# Shaping a nanobody against ferrous iron transport protein A

Ferrous iron transport protein A is a small protein involved in bacterial iron uptake. The version targeted here came from Burkholderiales. The nanobody's site covered a set of beta strands and their neighbouring loops, where hydrophobic side chains lay among several arginines.

Target sequence: MRPEVSVPVTLDDALLRQPLQVDGIDVTGAPPEWATWLSDIGFVPGERVMLLHRAAMGGDPLVARIGLSTFALRRAEAACIQVSVPAGA

Starting nanobody: QVQLVESGGGLVQAGGSLRLSCAASGNIRDINIMGWYRQTPGSQRELVATILWIGGYIAGNTNYVDSVKGRFTISGDNAKNTVYLQMSSLKPEDTAVYYCNLETFSEYSDDSYTYWGQGTQVTVSS

Predicted complex (target, then binder):
């Protein structure tokens, strides 16, 4: 099995109900304090994540399952969360 | 089905405050995003504020459009199945029809349902 290189690249690009894992957080071009905040709510490398919903008007906010928690994020916040398909998927 | 009952709009001078209410009734699912959009003539509805509602409790995180941050607060009252939008420091550009919105769905199904209120006019005079 070869390493996943990406598809999707960020949580903002994810398909609904696609099982993914968090690879990391990249706040380049975003407020740097978002890195701590997103990590604190559960977006840490290796954690399971799945996009559950996009709001009907403009797809913003979006709702994700992260580990055992559920959170609503703005698209800009989700764009900071790097994801990949878990190995063996 | 779900019904949304909105109240609290009206005419106010710039710098003033209003509180909008939206009461939900009916068969809601386990995950809900509820809030407010606004619309001026000739434009699309735009996001104002949302609150996440899980497991029958209005206790989730909130999201706001940048133009209202620090001025508007969305909150909920679990006993009344009601969300509120407290609007402060109102500006003439906040004049719009405000629509309550509920999007209700389940973690275990890809079905989702969207409901809208009738809208309430907010008019901010200079």
């Amino acid at each position: 099995m070869r390493p996943e290189v990406s598809v999707p690249v960020t949580l903002d690009d994810a398909l609904l109900r696609q099982p993914l894992q968090v690879d990391g957080i990249d706040v380049t071009g975003a407020p740097p304090e978002w890195a701590t905040w997103l990590s604190d709510i559960g977006f840490v490398p290796g954690e399971r994540v799945m996009l559950l919903h996009r709001a009907a008007m403009g797809g913003d906010p979006l709702v994700a399952r992260i580990g055992l928690s559920t959170f609503a994020l703005r698209r800009a916040e989700a764009a900071c969360i790097q994801v990949s398909v878990p190995a063996g998927a | 089905q779900v019904q949304l009952v909105e109240s609290g709009g009206g005419l106010v001078q710039a710098g003033g405050s209003l509180r909008l209410s939206c009461a939900a009734s009916g068969n809601i699912r386990d995950i809900n995003i509820m809030g407010w959009y606004r619309q001026t003539p000739g434009s699309q509805r735009e996001l104002v504020a949302t609150i996440l509602w899980i497991g029958g409790y209005i206790a989730g995180n909130t999201n706001y459009v940048d133009s209202v941050k620090g001025r508007f607060t969305i909150s909920g009252d679990n006993a009344k199945n009601t969300v509120y939008l407290q609007m402060s420091s109102l500006k003439p550009e906040d004049t719009a029809v405000y629509y309550c919105n509920l999007e209700t769905f389940s973690e275990y199904s890809d079905d989702s349902y969207t409901y809208w209120g009738q809208g309430t006019q907010v008019t901010v005079s200079s």

Residues are numbered sequentially along each chain, without an antibody numbering scheme. All structures and outcomes here were computed, so they are plausible predictions that no experiment has checked. Each mutant was compared with the parent, meaning the best design up to that point.

## CDR3 and CDR2 on the strands

Swapping Phe105 to Tyr in the nanobody's CDR3 was predicted to be severely damaging. Phenylalanine had rested against the target's His53 and Val63, whereas tyrosine kept only His53. The added hydroxyl may have been hard to accommodate, drawing the ring away from the hydrophobic valine.

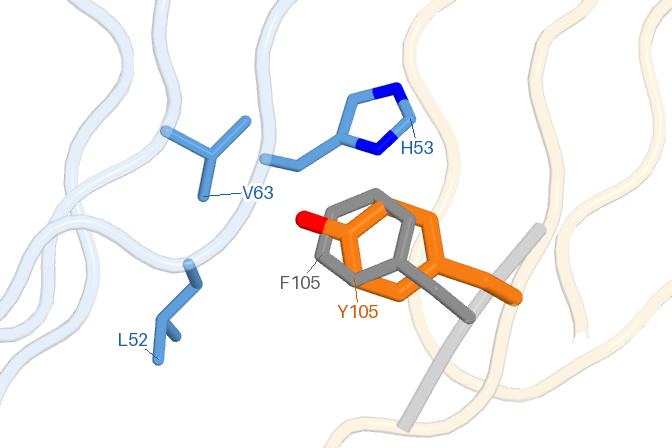
Phe105 to Tyr, with the old side chain in gray, the new one in orange and target Leu52, His53 and Val63 in blue. Each close-up shows one of several predicted models, with close polar atoms joined by dashes; the text counts only contacts that most of the models share.

In CDR2, Ile54 to Asn was predicted to be tolerated, and the parent stayed as it was. Isoleucine had leaned on the target's Thr70, which asparagine only grazed. That contact apparently contributed little.

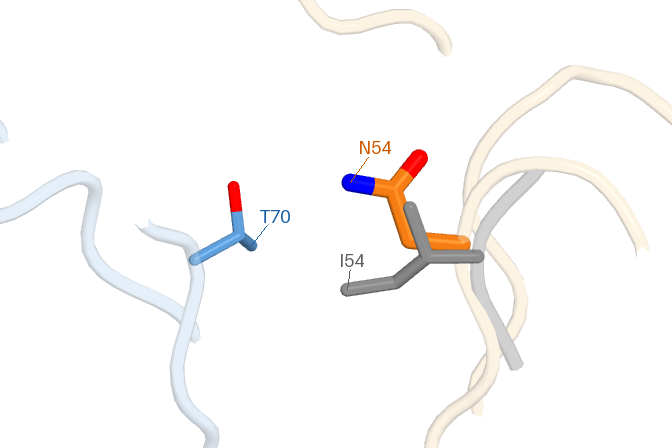
Ile54 to Asn beside target Thr70.

## Around the target's Pro61

The CDR1 swap Ile33 to Ser came out as damaging in the prediction. Isoleucine had sat against the target's Pro61, but serine hardly reached it. A proline ring offers a nonpolar surface, which a short, polar side chain probably covered poorly.

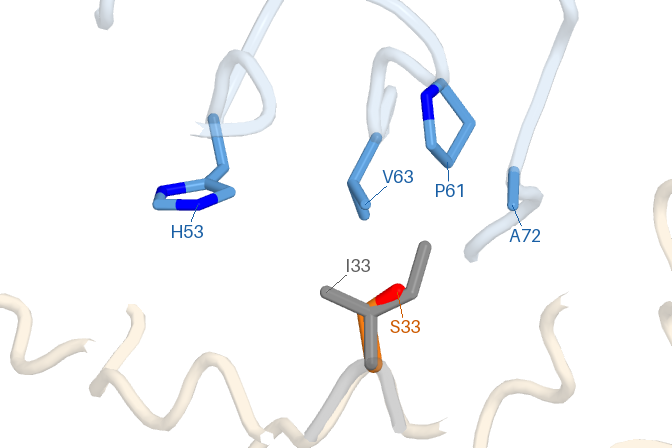
Ile33 to Ser near target His53, Pro61, Val63 and Ala72.

Ile33 to Arg was predicted to be highly damaging. The parent had held isoleucine against the target's Pro61, but this mutant could not be placed reliably on the target. A long, charged side chain likely suited the spot even less than a small polar one.

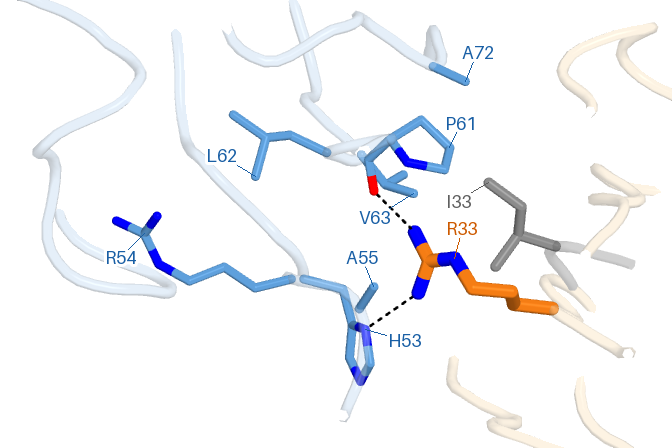
Ile33 to Arg among target residues including His53, Pro61, Val63 and Ala72.

For Thr50 to Trp in CDR2, the predicted effect was damaging. Tryptophan kept threonine's contact with the target's Pro61 and also reached Ala72, but the nanobody's Leu47 lost its hold on Pro61. The large ring seemed to gain its contact at a neighbour's expense.

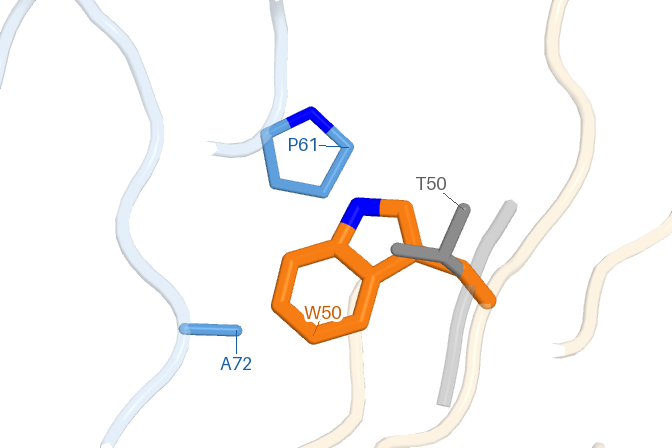
Thr50 to Trp with target Pro61 and Ala72.

A mutant combining Ile33 to Glu with Phe105 to Tyr was predicted to be damaging. Glu33 left the target's Pro61 to lie against Ala55 and Ala56, hydrogen bonding to His53 and the Ala56 backbone. Tyr105 also hydrogen bonded to the target's His53, but lacked phenylalanine's contact with Val63.

The whole nanobody shifted. Its Ile31 met the target's Leu52 and Val63, its Leu47 moved from Pro61 to Ala56, and its Tyr37 and Thr50 came away from Met57 and Pro61, respectively. The pair did less harm than Tyr105 alone, but the new hydrogen bonds apparently could not repay the lost packing.

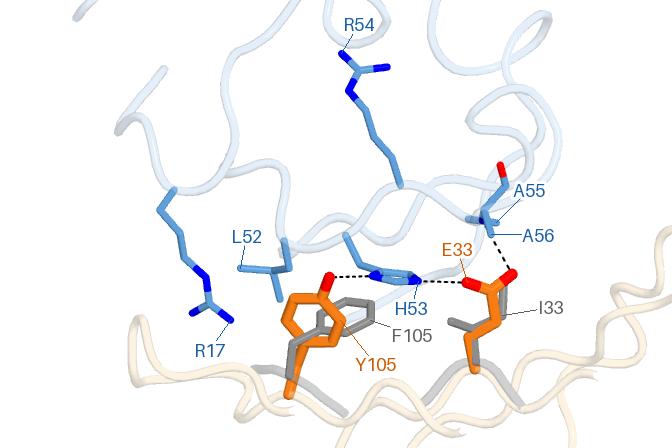
Ile33 to Glu and Phe105 to Tyr, with the old binder laid onto the new pose, near target Arg17 and Leu52 through Ala56.

## The margins of CDR3 and CDR2

Ser106 to Glu in CDR3 was predicted to be advantageous, and this mutant became the parent. Both residues hydrogen bonded to the target's Arg17 through their backbone, and the only contact change was that the nanobody's Leu52 lost the target's Val63. The contacts did not explain the gain, though a negative charge may have suited the arginine-rich site from a distance.

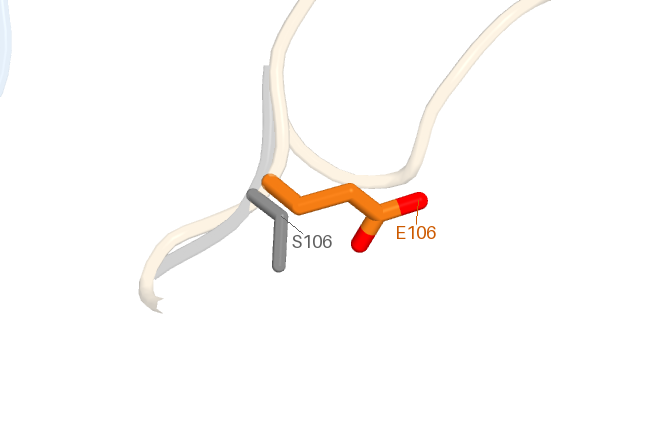
Ser106 to Glu, with no target residue close enough to be drawn.

Changing Ile58 to Pro in CDR2 was advantageous by prediction, and the swap joined Glu106 in the parent. Neither residue made lasting contact with the target. Proline restricts the backbone and might have steadied the loop in a useful shape.

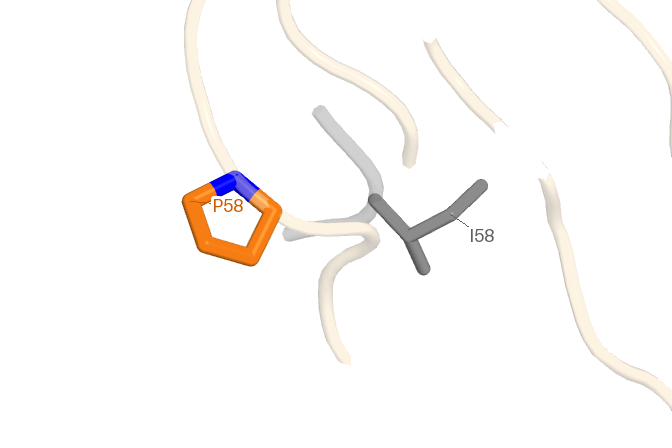
Ile58 to Pro, with no target residue within drawing range.

## Across the strand face

Together, the CDR2 swaps Thr50 to Ser and Leu52 to Tyr were predicted to be severely damaging. In the parent, Thr50 had touched the target's Pro61, while Leu52 lay across the target's Val63, Thr70 and Phe71. The mutant had no dependable binding arrangement. The lost methyl group, the bulkier ring or both could have been responsible.

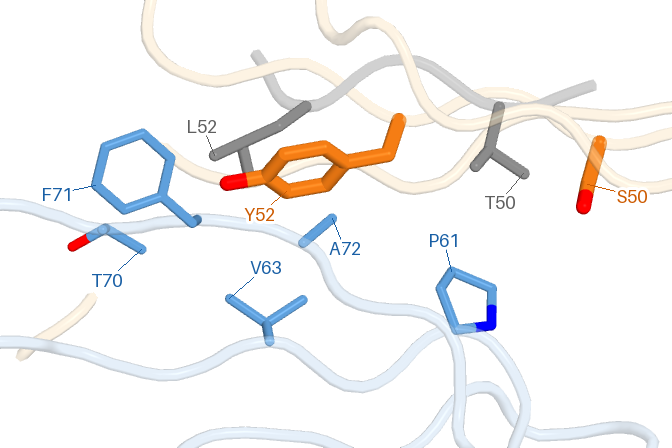
Thr50 to Ser and Leu52 to Tyr with target Pro61, Val63, Thr70, Phe71 and Ala72.

In CDR1, Ile31 to Tyr was predicted to be damaging. Isoleucine had only brushed the target's Leu52 and Val63, whereas tyrosine settled against Thr70. Why a firmer contact fared worse was unclear.

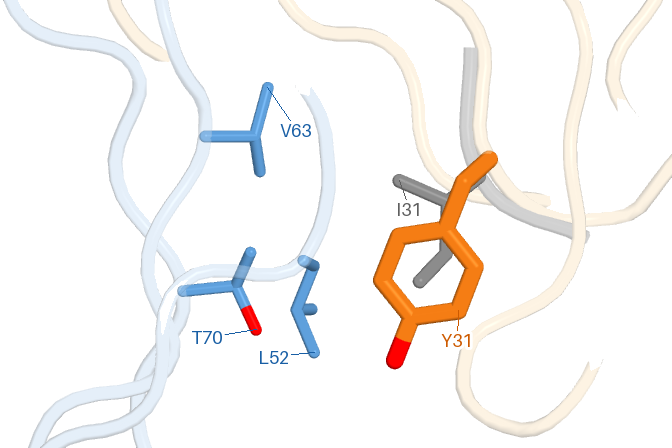
Ile31 to Tyr near target Leu52, Val63 and Thr70.

Ile33 to Leu was predicted to be neutral, leaving the parent unchanged. In this parent, isoleucine rested on the target's Val63, while leucine rested on Pro61. Set beside the serine and arginine mutants, this suggested that moderate size and hydrophobicity mattered more than the exact branching.

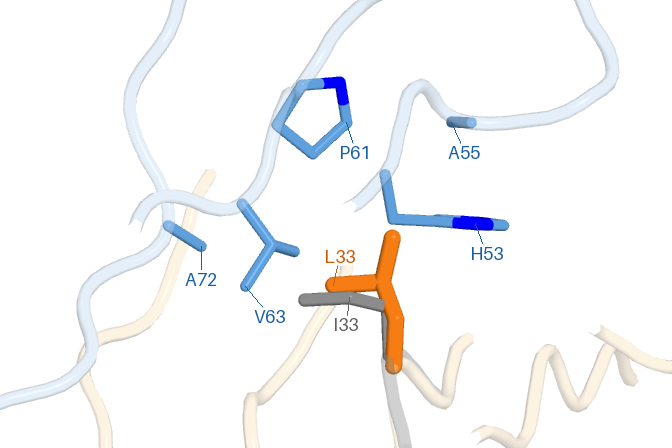
Ile33 to Leu amid target His53, Ala55, Pro61, Val63 and Ala72.

## The target's Arg17, Pro61 and Arg65

The prediction for Tyr108 to Ile in CDR3 was a damaging one. Both side chains made only glancing contact with the target's Arg17, so the interface offered no clear explanation. Tyrosine may have helped support the loop itself.

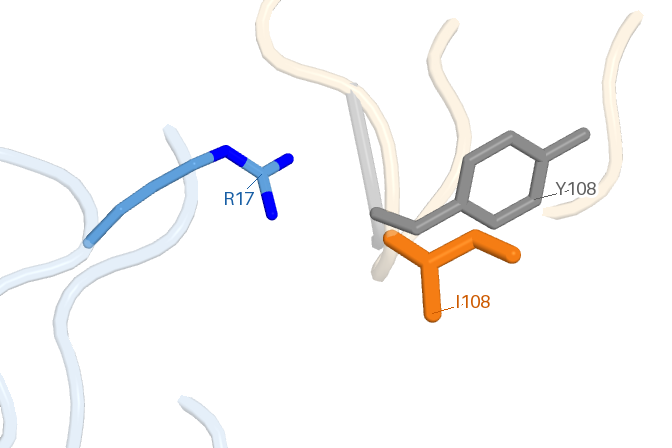
Tyr108 to Ile beside target Arg17.

Thr50 to Asp in CDR2 was predicted to be strongly damaging. Threonine had nestled against the target's Pro61, and with aspartate no trustworthy complex emerged. Burying a charge against that nonpolar ring would probably be costly.

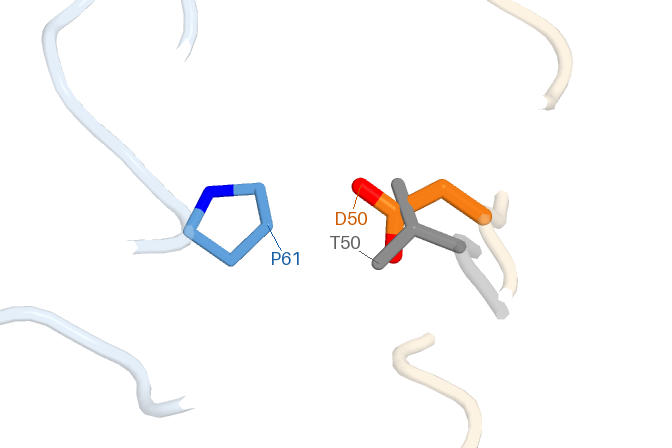
Thr50 to Asp beside target Pro61.

Pairing Thr50 to Asp with the CDR3 swap Glu107 to Gln was also predicted to be strongly damaging. Glu107 had formed a salt bridge with the target's Arg65, touched its Leu52 and made a backbone hydrogen bond to its Arg17. The mutant's placement was too uncertain to read contacts from. Glutamine cannot form a salt bridge, but Asp50 alone had done such harm that the effect of Gln107 remained unknown.

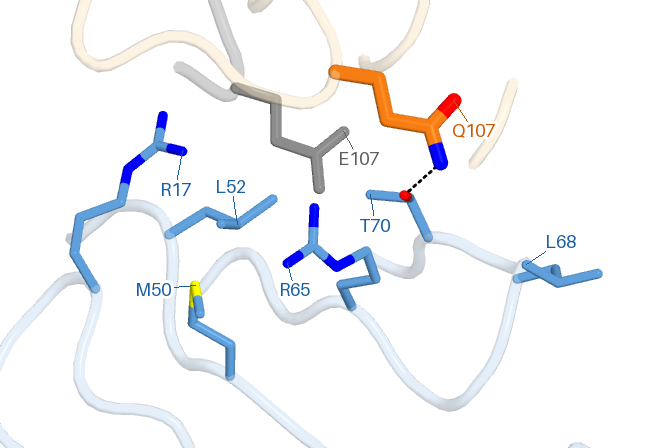
Glu107 to Gln among target residues including Arg17, Leu52 and Arg65.

## The strands and the Ala56 loop

Swapping the nanobody's Leu52 to Gly was predicted to be highly damaging. Leucine had spanned the target's Val63, Thr70 and Phe71, and without it the nanobody found no convincing position. Glycine likely left a gap over the strands and may also have loosened CDR2.

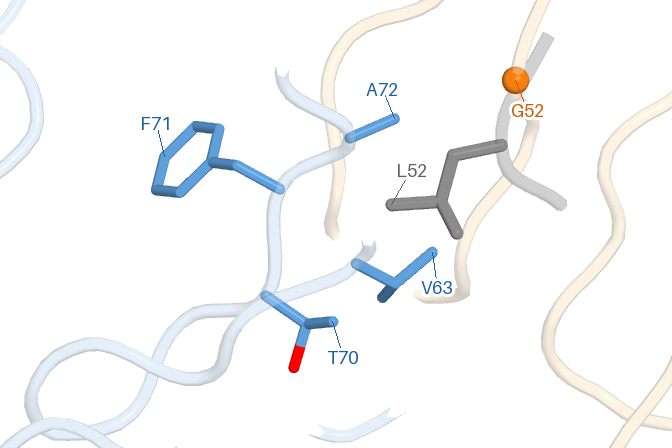
Leu52 to Gly with target Val63, Thr70, Phe71 and Ala72.

Ile33 to Leu in CDR1 together with Thr114 to Val in CDR3 was predicted to be advantageous, and both swaps entered the parent. Position 33 again traded the target's Val63 for Pro61. Val114 pressed against the target's Ala56, which threonine had scarcely reached, and the nanobody's Leu47 gained contact with the target's Arg74.

Leu33 alone had been neutral in the same parent, so the gain probably came from Val114, alone or in concert with it. Valine replaces threonine's hydroxyl with a methyl group, a natural match for alanine.

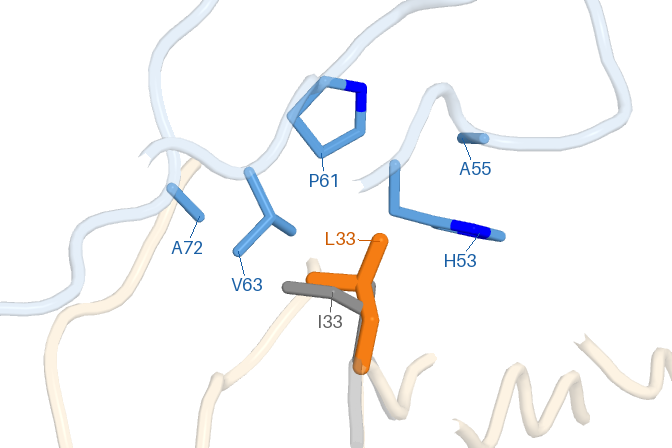
Ile33 to Leu near target His53, Ala55, Pro61, Val63 and Ala72.

Gly55 to Asp in CDR2 was predicted to be tolerated and was not carried forward. Neither residue consistently touched the target, so the new charge presumably faced solvent.

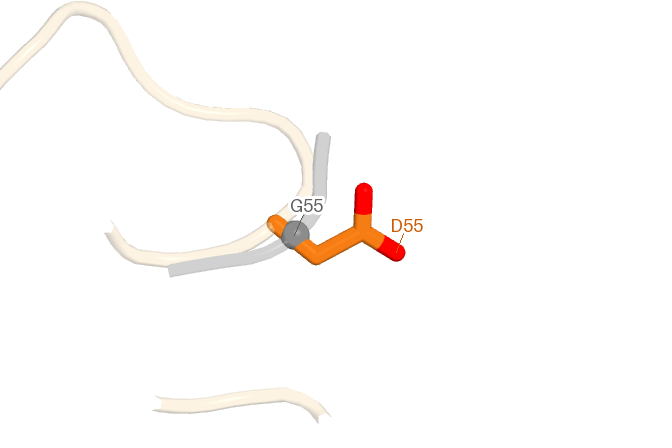
Gly55 to Asp, with no target residue near enough to be shown.

## The whole interface

The best design carried Ile33 to Leu, Ile58 to Pro, Ser106 to Glu and Thr114 to Val. It was predicted to be far better than the starting nanobody, and its interface was modelled with confidence.

Final nanobody: QVQLVESGGGLVQAGGSLRLSCAASGNIRDINLMGWYRQTPGSQRELVATILWIGGYPAGNTNYVDSVKGRFTISGDNAKNTVYLQMSSLKPEDTAVYYCNLETFEEYSDDSYVYWGQGTQVTVSS

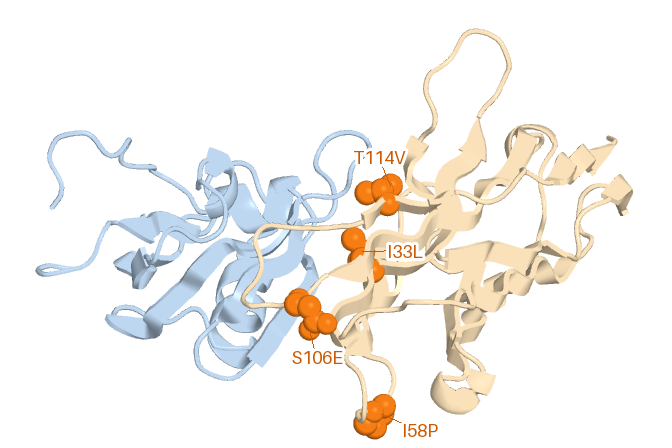
The final complex, with the target in pale blue, the nanobody in pale orange and the changed side chains as orange spheres.

The predictions favored closely fitted, largely nonpolar side chains over the target's strands and Pro61. On the nanobody, that meant leucine or isoleucine at 33, threonine at 50, leucine at 52 and phenylalanine at 105, with valine at 114 beside the target's Ala56. The framework contributed too, though it was never varied: Tyr37, Arg45 and Trp116 surrounded the target's Met57, and Leu47 met its Pro61 and Arg74.

Polar contacts, mostly untested on their own, bordered this core. The nanobody's Asn61 and Asn63 hydrogen bonded to the target's Ala72 backbone, Glu103 to its His53 and Ala56, and the CDR3 backbone to its Arg17, while Glu107 paired with its Arg65. At the margins, the predictions favored glutamate at nanobody position 106 and proline at 58, and accepted polar swaps at 54 and 55.

They disfavored small polar or charged residues at 33, great bulk or negative charge at 50, loss of the side chain at 52, tyrosine at 31 or 105, and isoleucine at 108.